# Nanobody substitutions against ArsD

The target is the arsenical resistance operon trans-acting repressor ArsD, from Bacillota.

Target sequence: MKKLELFEPAMCCSTGVCGPSVDEELLMVTSVFETFEGLDSVDASRHNLTSDPDAFVNQPTILKLLQEKGNDILPVTLLDGEIVKEGSYPTLEEFGKYGDVHFVTQSASNSGGCCGGNSGNEGCC

Starting nanobody, numbered sequentially along the chain: QLQLVESGGGLVQAGGSMRLSCAASRNVHFKYEGWHRQAPGKQRELVAKIHRHLLLYADSVKGRFTISRDNTKNTVYLQMNSLKVEDTAVYYCAAYDEETGTDYWGQGTQVTVSS

A model of the two together, with the target as the first chain:
């Protein structure tokens, strides 16, 4: 079992849906962590400075990184205590590698680009 | 009250294909649905999960199995291709209802892959 830890900057809403606006990257991250629930291959957790400051203090790698580079280095991802991503969120492919799983997205049907699809989305017009 | 009913299991030769179905007894908006399996003497393991338009597959079935959903029939499918003897197990469908916080499990369907 791998231990995946995602350390995030202070934020009021980590789900990617905050009032009328939608952050698609945070929606992806939220979906990934929800799909990791109940997996035996990965123990995944998210921590942000607002809701879980103790996690930052109790992870020596993160604490040292923040003391050296400041909070602008967030988000930072650890896999088994080792930094695997800093300064940005992992991609879906990277998350799959961390969790020993394979993610696939089903393309949303068009919302203006329906005639441009050549694979999986053909015939949308 | 809500039941998930699996169907489509049985005996198949290695290299063959099979499609499992999991029908919900009511039209419920599940947060996610998936398939798990348990081989004799082993722990139950995740096979595939669907959450909105995000699909997840265990590495052991990557490229061979496909999960899909037909919302008009409240049914989730698992298309299994290139089956191996190691795929022999009882397959369970599962779904999570966020409103009640409840995981629902089917009774399971046996898949046996013979060499």
């Amino acid at each position: 079992m791998k231990k995946l830890e995602l350390f995030e900057p202070a934020m009021c809403c980590s789900t990617g849906v905050c009032g009328p606006s939608v952050d698609e990257e945070l929606l992806m991250v939220t979906s990934v962590f929800e799909t990791f629930e109940g997996l035996d291959s990965v123990d995944a957790s998210r921590h942000n400075l607002t809701s879980d400051p103790d996690a930052f203090v109790n992870q020596p790698t993160i604490l040292k990184l923040l003391q050296e580079k400041g909070n602008d280095i967030l988000p930072v991802t650890l896999l088994d205590g080792e930094i695997v991503k800093e300064g940005s969120y992992p991609t879906l492919e990277e998350f799959g590698k961390y969790g020993d799983v394979h993610f696939v997205t089903q393309s949303a049907s068009n919302s203006g680009g329906c005639c441009g699809g050549n694979s999986g989305n053909e015939g949308c017009c | 009250q809500l039941q998930l009913v699996e169907s489509g299991g049985g005996l198949v030769q290695a290299g063959g294909s099979m499609r499992l179905s999991c029908a919900a007894s009511r039209n419920v908006h599940f947060k996610y649905e998936g398939w798990h399996r348990q081989a004799p003497g082993k722990q139950r393991e995740l096979v595939a999960k669907i959450h909105r338009h995000l699909l997840l597959y265990a590495d052991s079935v990557k490229g061979r199995f496909t999960i899909s959903r037909d919302n008009t029939k409240n049914t989730v499918y698992l298309q299994m291709n290139s089956l191996k003897v190691e795929d022999t197990a009882v397959y369970y469908c599962a779904a999570y209802d966020e409103e009640t916080g409840t995981d629902y499990w089917g009774q399971g369907t046996q898949v046996t892959v013979s060499s």

However plausible they look, the structures and binding effects here are computed predictions, not measurements.

## L56->Y

In the starting design, the first baseline, binder L56 sits in CDR2 against target T35, V101 and F103. Think of L56->Y as a large downgrade to predicted binding. The model cannot place this variant reliably, perhaps because a rigid, polar-tipped ring fits poorly in this mostly nonpolar patch. Only an improvement replaces the baseline, so leucine stays.

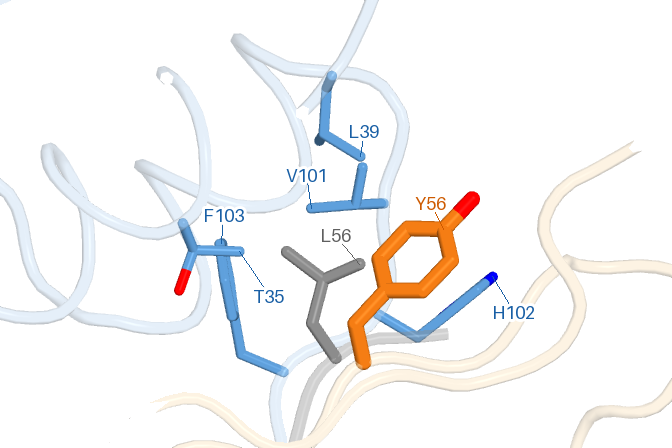
L56->Y near target T35, V101 and F103, with the old side chain gray, the new one orange and target residues blue. Dashes in these pictures mark polar contacts in a single prediction; the text goes by what most predictions agree on, which may be fewer bonds.

## R52->G and Y57->V

Both substitutions lie in CDR2, where R52 grazes target Q106, and Y57 rests on target V104 while pairing backbones with H102. For the pair, the model expects binding to fall. G52 makes no lasting contact, and V57 keeps the backbone hydrogen bond but leans on H102 instead of V104. Losing V104 may be the cost, though this variant cannot separate the substitutions.

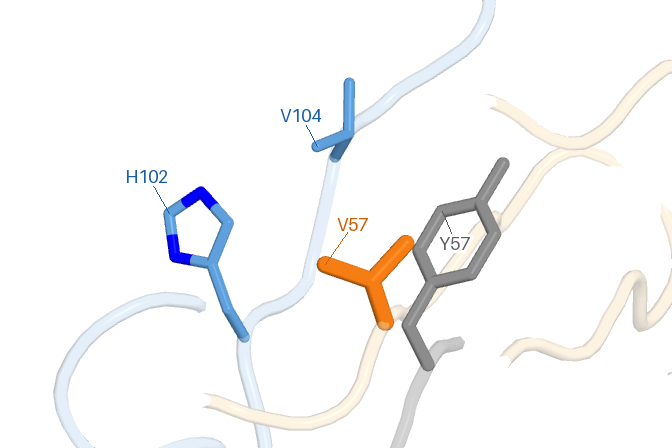
Y57->V beside target H102 and V104.

## Y32->K and L56->S

Binder Y32, in CDR1, only brushes target E34 and E37, while L56 meets target T35, V101 and F103. Relative to the baseline, these substitutions make a poorer predicted binder. No dependable pose emerges. One possibility is that serine is too small and polar to replace leucine.

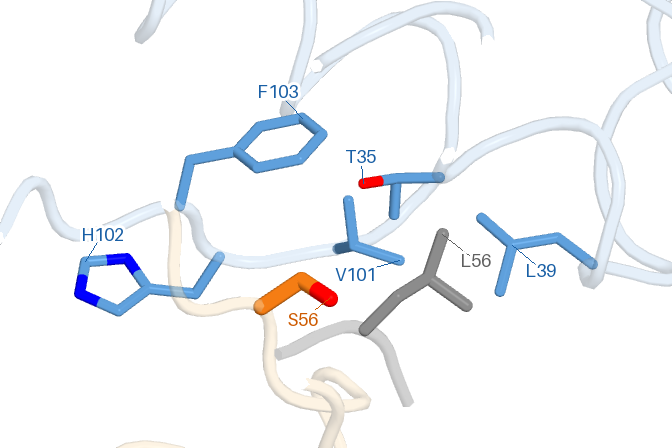
L56->S among target T35, L39, V101 and F103.

## L54->Y

L54, in CDR2, nestles among target S31, V32, L92 and F103. Think of L54->Y as a downgrade to modelled binding. Its placement is uncertain, but tyrosine's hydroxyl may be unwelcome among these largely hydrophobic neighbors.

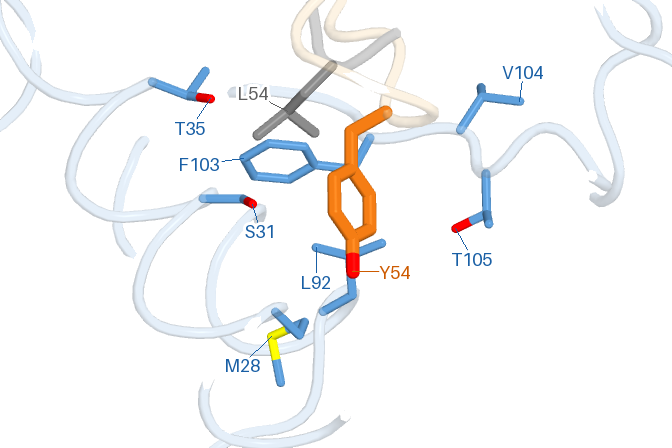
L54->Y with target M28, S31, L92 and F103.

## H51->R

Binder H51, also in CDR2, lies against target E34 and hydrogen-bonds to it. For H51->R, the model expects binding to hold. Arginine forms a salt bridge with E34, apparently trading one polar interaction for another of similar worth. The baseline keeps histidine.

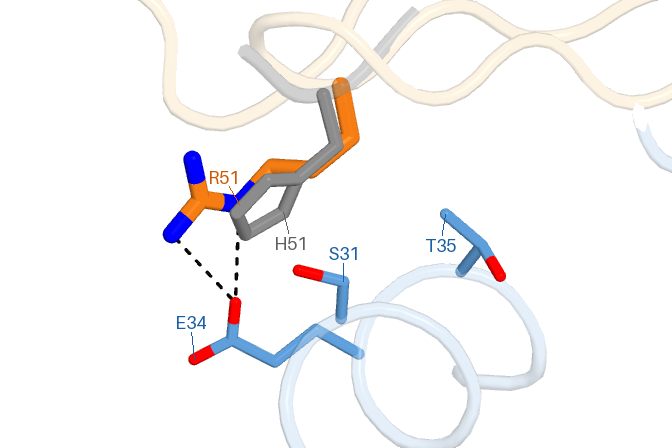
H51->R beside target S31, E34 and T35.

## L54->Q and Y57->K

This variant replaces both the leucine touching target S31, V32, L92 and F103 and the tyrosine covering target V104. Relative to the baseline, it is predicted to be a far poorer binder. The model settles on no convincing arrangement. Polar side chains probably weaken the hydrophobic packing, with each substitution's share unknown.

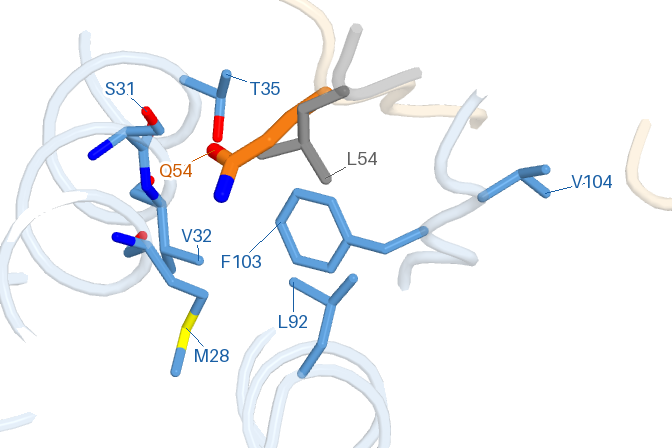
L54->Q, laid onto the earlier design's pose, near target S31, V32, L92 and F103.

## L56->M

Methionine replaces the binder leucine that contacts target T35, V101 and F103. Think of L56->M as an upgrade to predicted binding. M56 retains those partners and also reaches target F36 and L39, while binder framework residue D59 gains contact with V101. The longer, flexible, nonpolar chain seems to fill the space between the target's helix and strand more fully. This variant becomes the baseline.

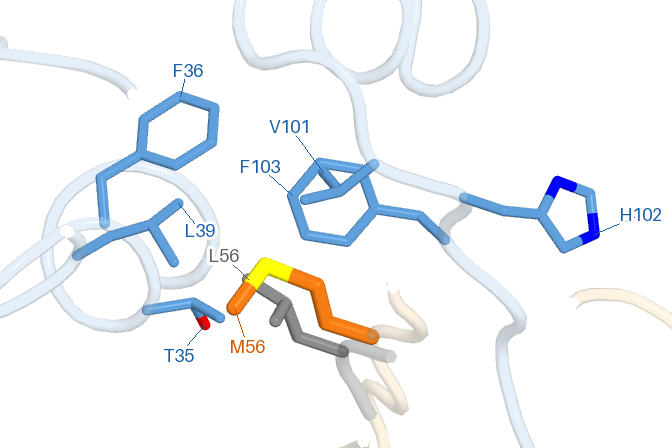
L56->M among target T35, F36, L39, V101 and F103.

## M56->T and Y57->N

Binder M56 spans target T35, F36, L39, V101 and F103, and its neighbor Y57 lies along target H102 and V104. For these substitutions together, the model expects binding to fall sharply. There is no trustworthy pose to inspect, but both replacements are shorter and more polar, and likely leave hydrophobic surface uncovered.

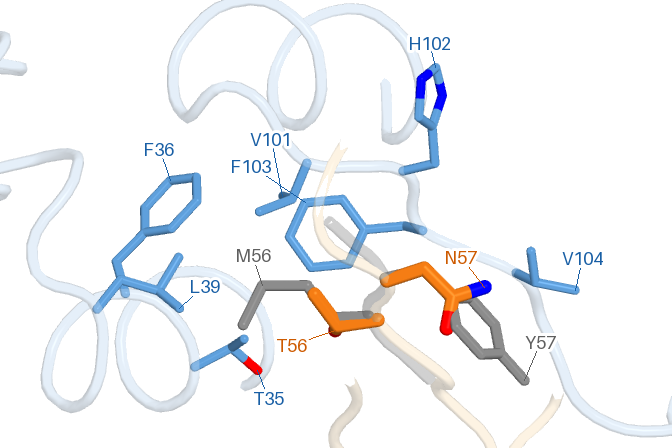
M56->T and Y57->N with target T35, F36, L39 and V101 through V104.

## Y57->W

Here only binder Y57 changes, the residue that pairs with the backbone of target H102 and rests on V104. Relative to the baseline, Y57->W makes a much poorer predicted binder. The variant cannot be docked with confidence. Aromatic character alone appears insufficient, and the bulkier indole may not fit beside the paired backbones.

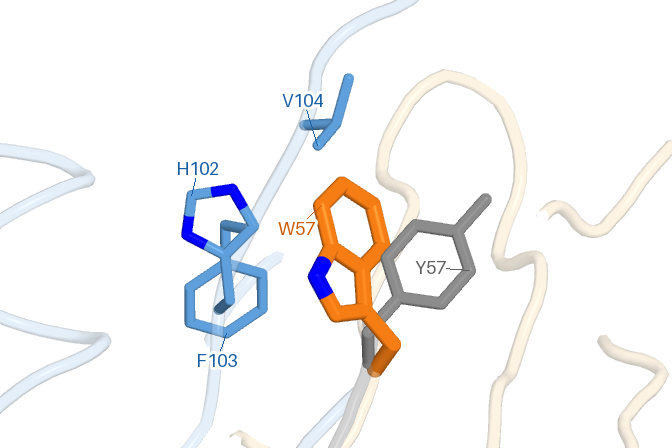
Y57->W, laid onto the earlier design's pose, beside target H102, F103 and V104.

## H51->Q and L54->F

In this baseline, binder H51 touches target S31 and hydrogen-bonds to E34, while binder L54 contacts target S31, V32, T35, L92 and F103. Think of the pair as neutral for predicted binding.

The pose shifts. Q51 hydrogen-bonds to target S31 and, through its backbone, to Q106, and F54 exchanges target T35 for M28. Binder K49 gives up its bonds to the backbone of target T35 and E37 for one to the T35 side chain, and binder L55 stops packing against target V104. Gains and losses plausibly cancel, and neither substitution is kept. Position 54 can evidently hold a nonpolar ring, at least alongside Q51.

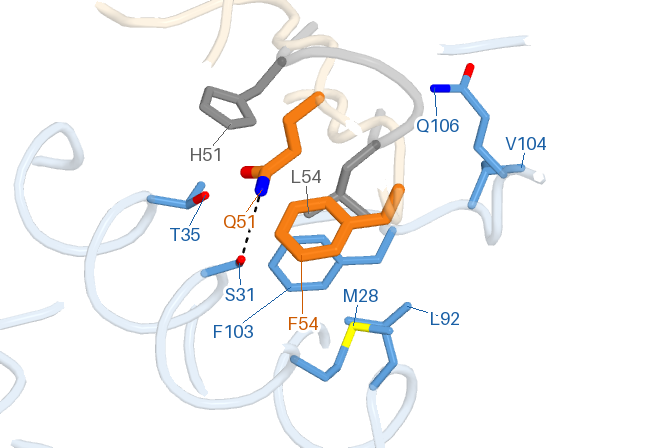
H51->Q and L54->F near target M28, S31, L92, F103 and Q106.

## Y32->K

Binder Y32, which skims target E34 and E37, now changes alone. For Y32->K, the model expects binding to stay about level. K32 forms a salt bridge with E37, lies against E34 and bonds to its backbone. That may be offset by losses nearby: binder K49 loses its packing against target T35 and its bond to the E37 backbone, and binder L55 leaves target Q106. Tyrosine stays, and the result points to L56->S as the likely liability in the earlier pair.

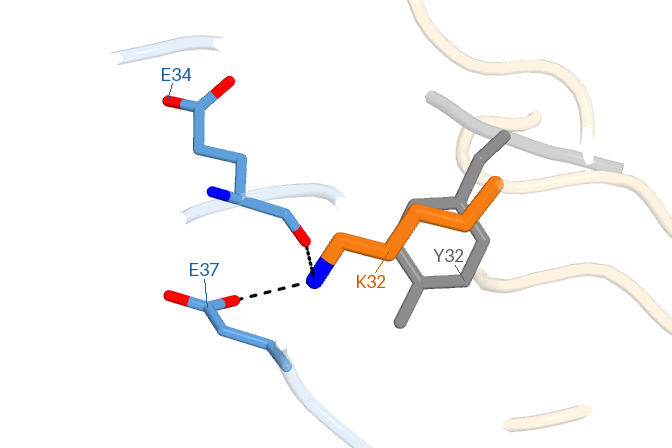
Y32->K beside target E34 and E37.

## R52->G

Binder R52 makes only glancing contact with target S31 in this baseline. Removing its side chain makes the nanobody a better predicted binder of ArsD. G52 has no persistent target contact, so contacts do not explain the gain; glycine may let CDR2 turn more easily. This variant becomes the baseline. It also suggests that Y57->V caused the earlier pair's decline, although the background differs.

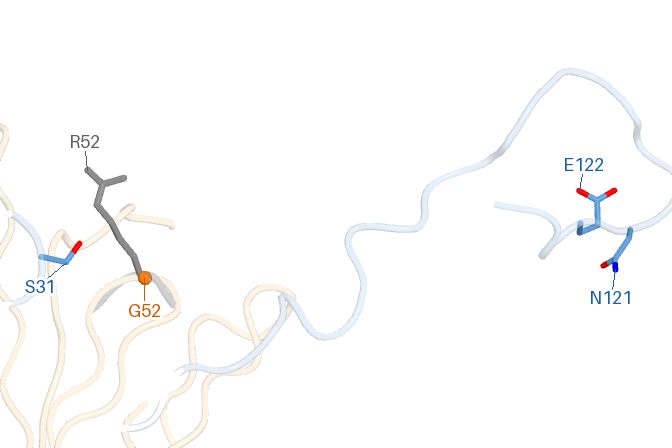
R52->G with target S31, N121 and E122.

## M56->L

With G52 in place, leucine returns where binder M56 touches target T35, F36, L39, V101 and F103. Think of M56->L as a major downgrade to computed binding. Leucine misses F36 and L39, and binder K31 no longer rests against target E34. This supports the idea that methionine's reach is what matters.

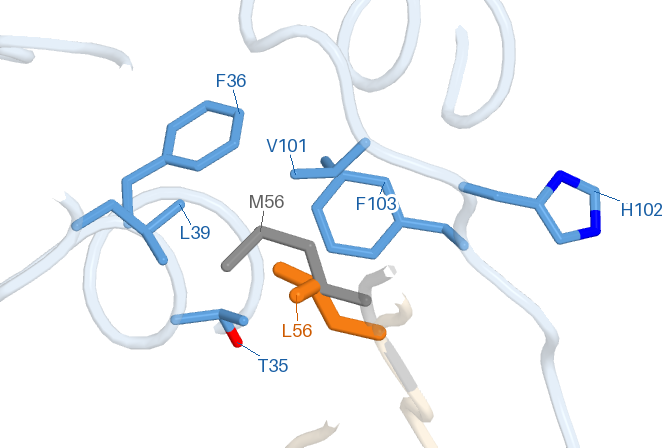
M56->L among target T35, F36, L39, V101 and F103.

## H53->D and D103->T

Binder H53, in CDR2, shares a backbone hydrogen bond with target Q106, whereas binder D103, in CDR3, has no regular target partner. For this pair, the model expects binding to rise. D53 keeps the backbone bond and adds contact with target S107, and binder H51 gains a hydrogen bond to target T35. T103 remains unengaged. The contacts hint at position 53, but neither substitution is tested alone. Both enter the baseline.

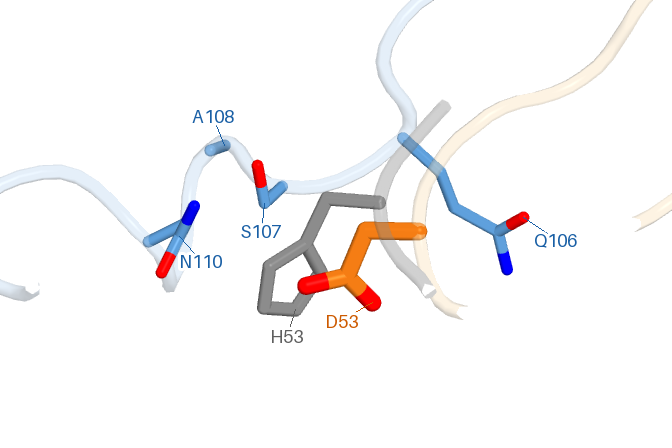
H53->D near target Q106, S107, A108 and N110.

## L55->T

In CDR2, L55 pairs backbones with target V104 and lays its side chain across V104 and Q106. Relative to the baseline, L55->T gives a poorer predicted binder. Threonine keeps the pairing and adds a hydrogen bond to the V104 backbone, but the packing disappears. Binder H51 also loses its bond to target T35, and binder D59 parts from target V101. The extra hydrogen bond seems not to repay these losses.

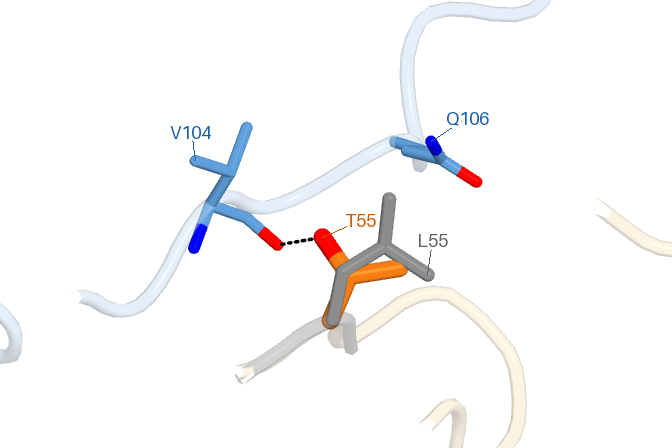
L55->T beside target V104 and Q106.

## K31->I

Binder K31, in CDR1, now lies against target E34 and forms salt bridges with E34 and E37. Think of K31->I as a severe downgrade to expected binding. Isoleucine makes no stable target contact. Binder Y32 and L46 lose their packing against target E37 and L39 respectively, and binder H51 loses its bond to target T35. Lysine's charge and length probably anchor this side of the interface.

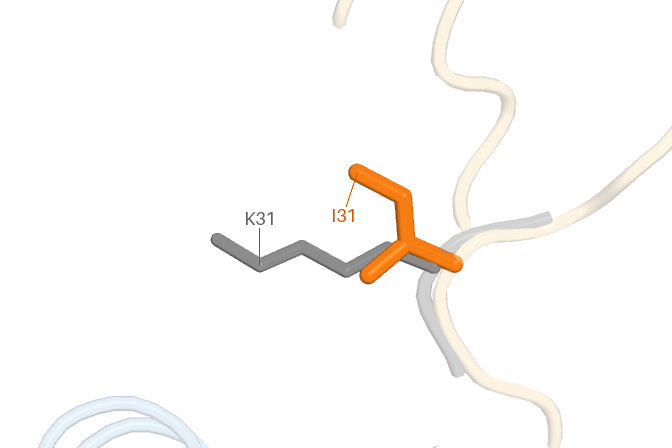
K31->I, with the old binder laid onto the new pose and no target residue close enough to draw.

## The best design and what ArsD wants

The best design carries R52->G, H53->D, L56->M and D103->T. It is predicted to bind far better than the start, with a confidently modelled interface.

Final sequence: QLQLVESGGGLVQAGGSMRLSCAASRNVHFKYEGWHRQAPGKQRELVAKIHGDLLMYADSVKGRFTISRDNTKNTVYLQMNSLKVEDTAVYYCAAYDEETGTTYWGQGTQVTVSS

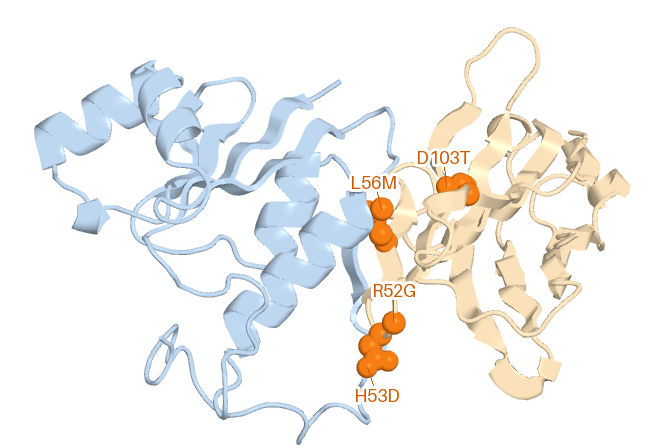
The final complex, with the target pale blue, the binder pale orange and side chains that differ from the start as orange spheres.

The predictions favor an interface built on CDR2, with the backbones of binder positions 53, 55 and 57 paired to target Q106, V104 and H102. Along that stretch they favor well-fitted hydrophobic side chains: methionine at 56 to reach target F36 and L39, leucine at 55, tyrosine at 57, and leucine or possibly phenylalanine at 54. Glycine is preferred at 52, and binder D53 and T103 are supported as a pair.

Facing the target's acidic E34 and E37, the predictions favor lysine at binder position 31 and a hydrogen-bond donor at 51, while another lysine at 32 adds no net benefit. They argue against isoleucine at 31, tyrosine at 54 or 56, tryptophan at 57, and small or polar replacements across positions 54 to 57.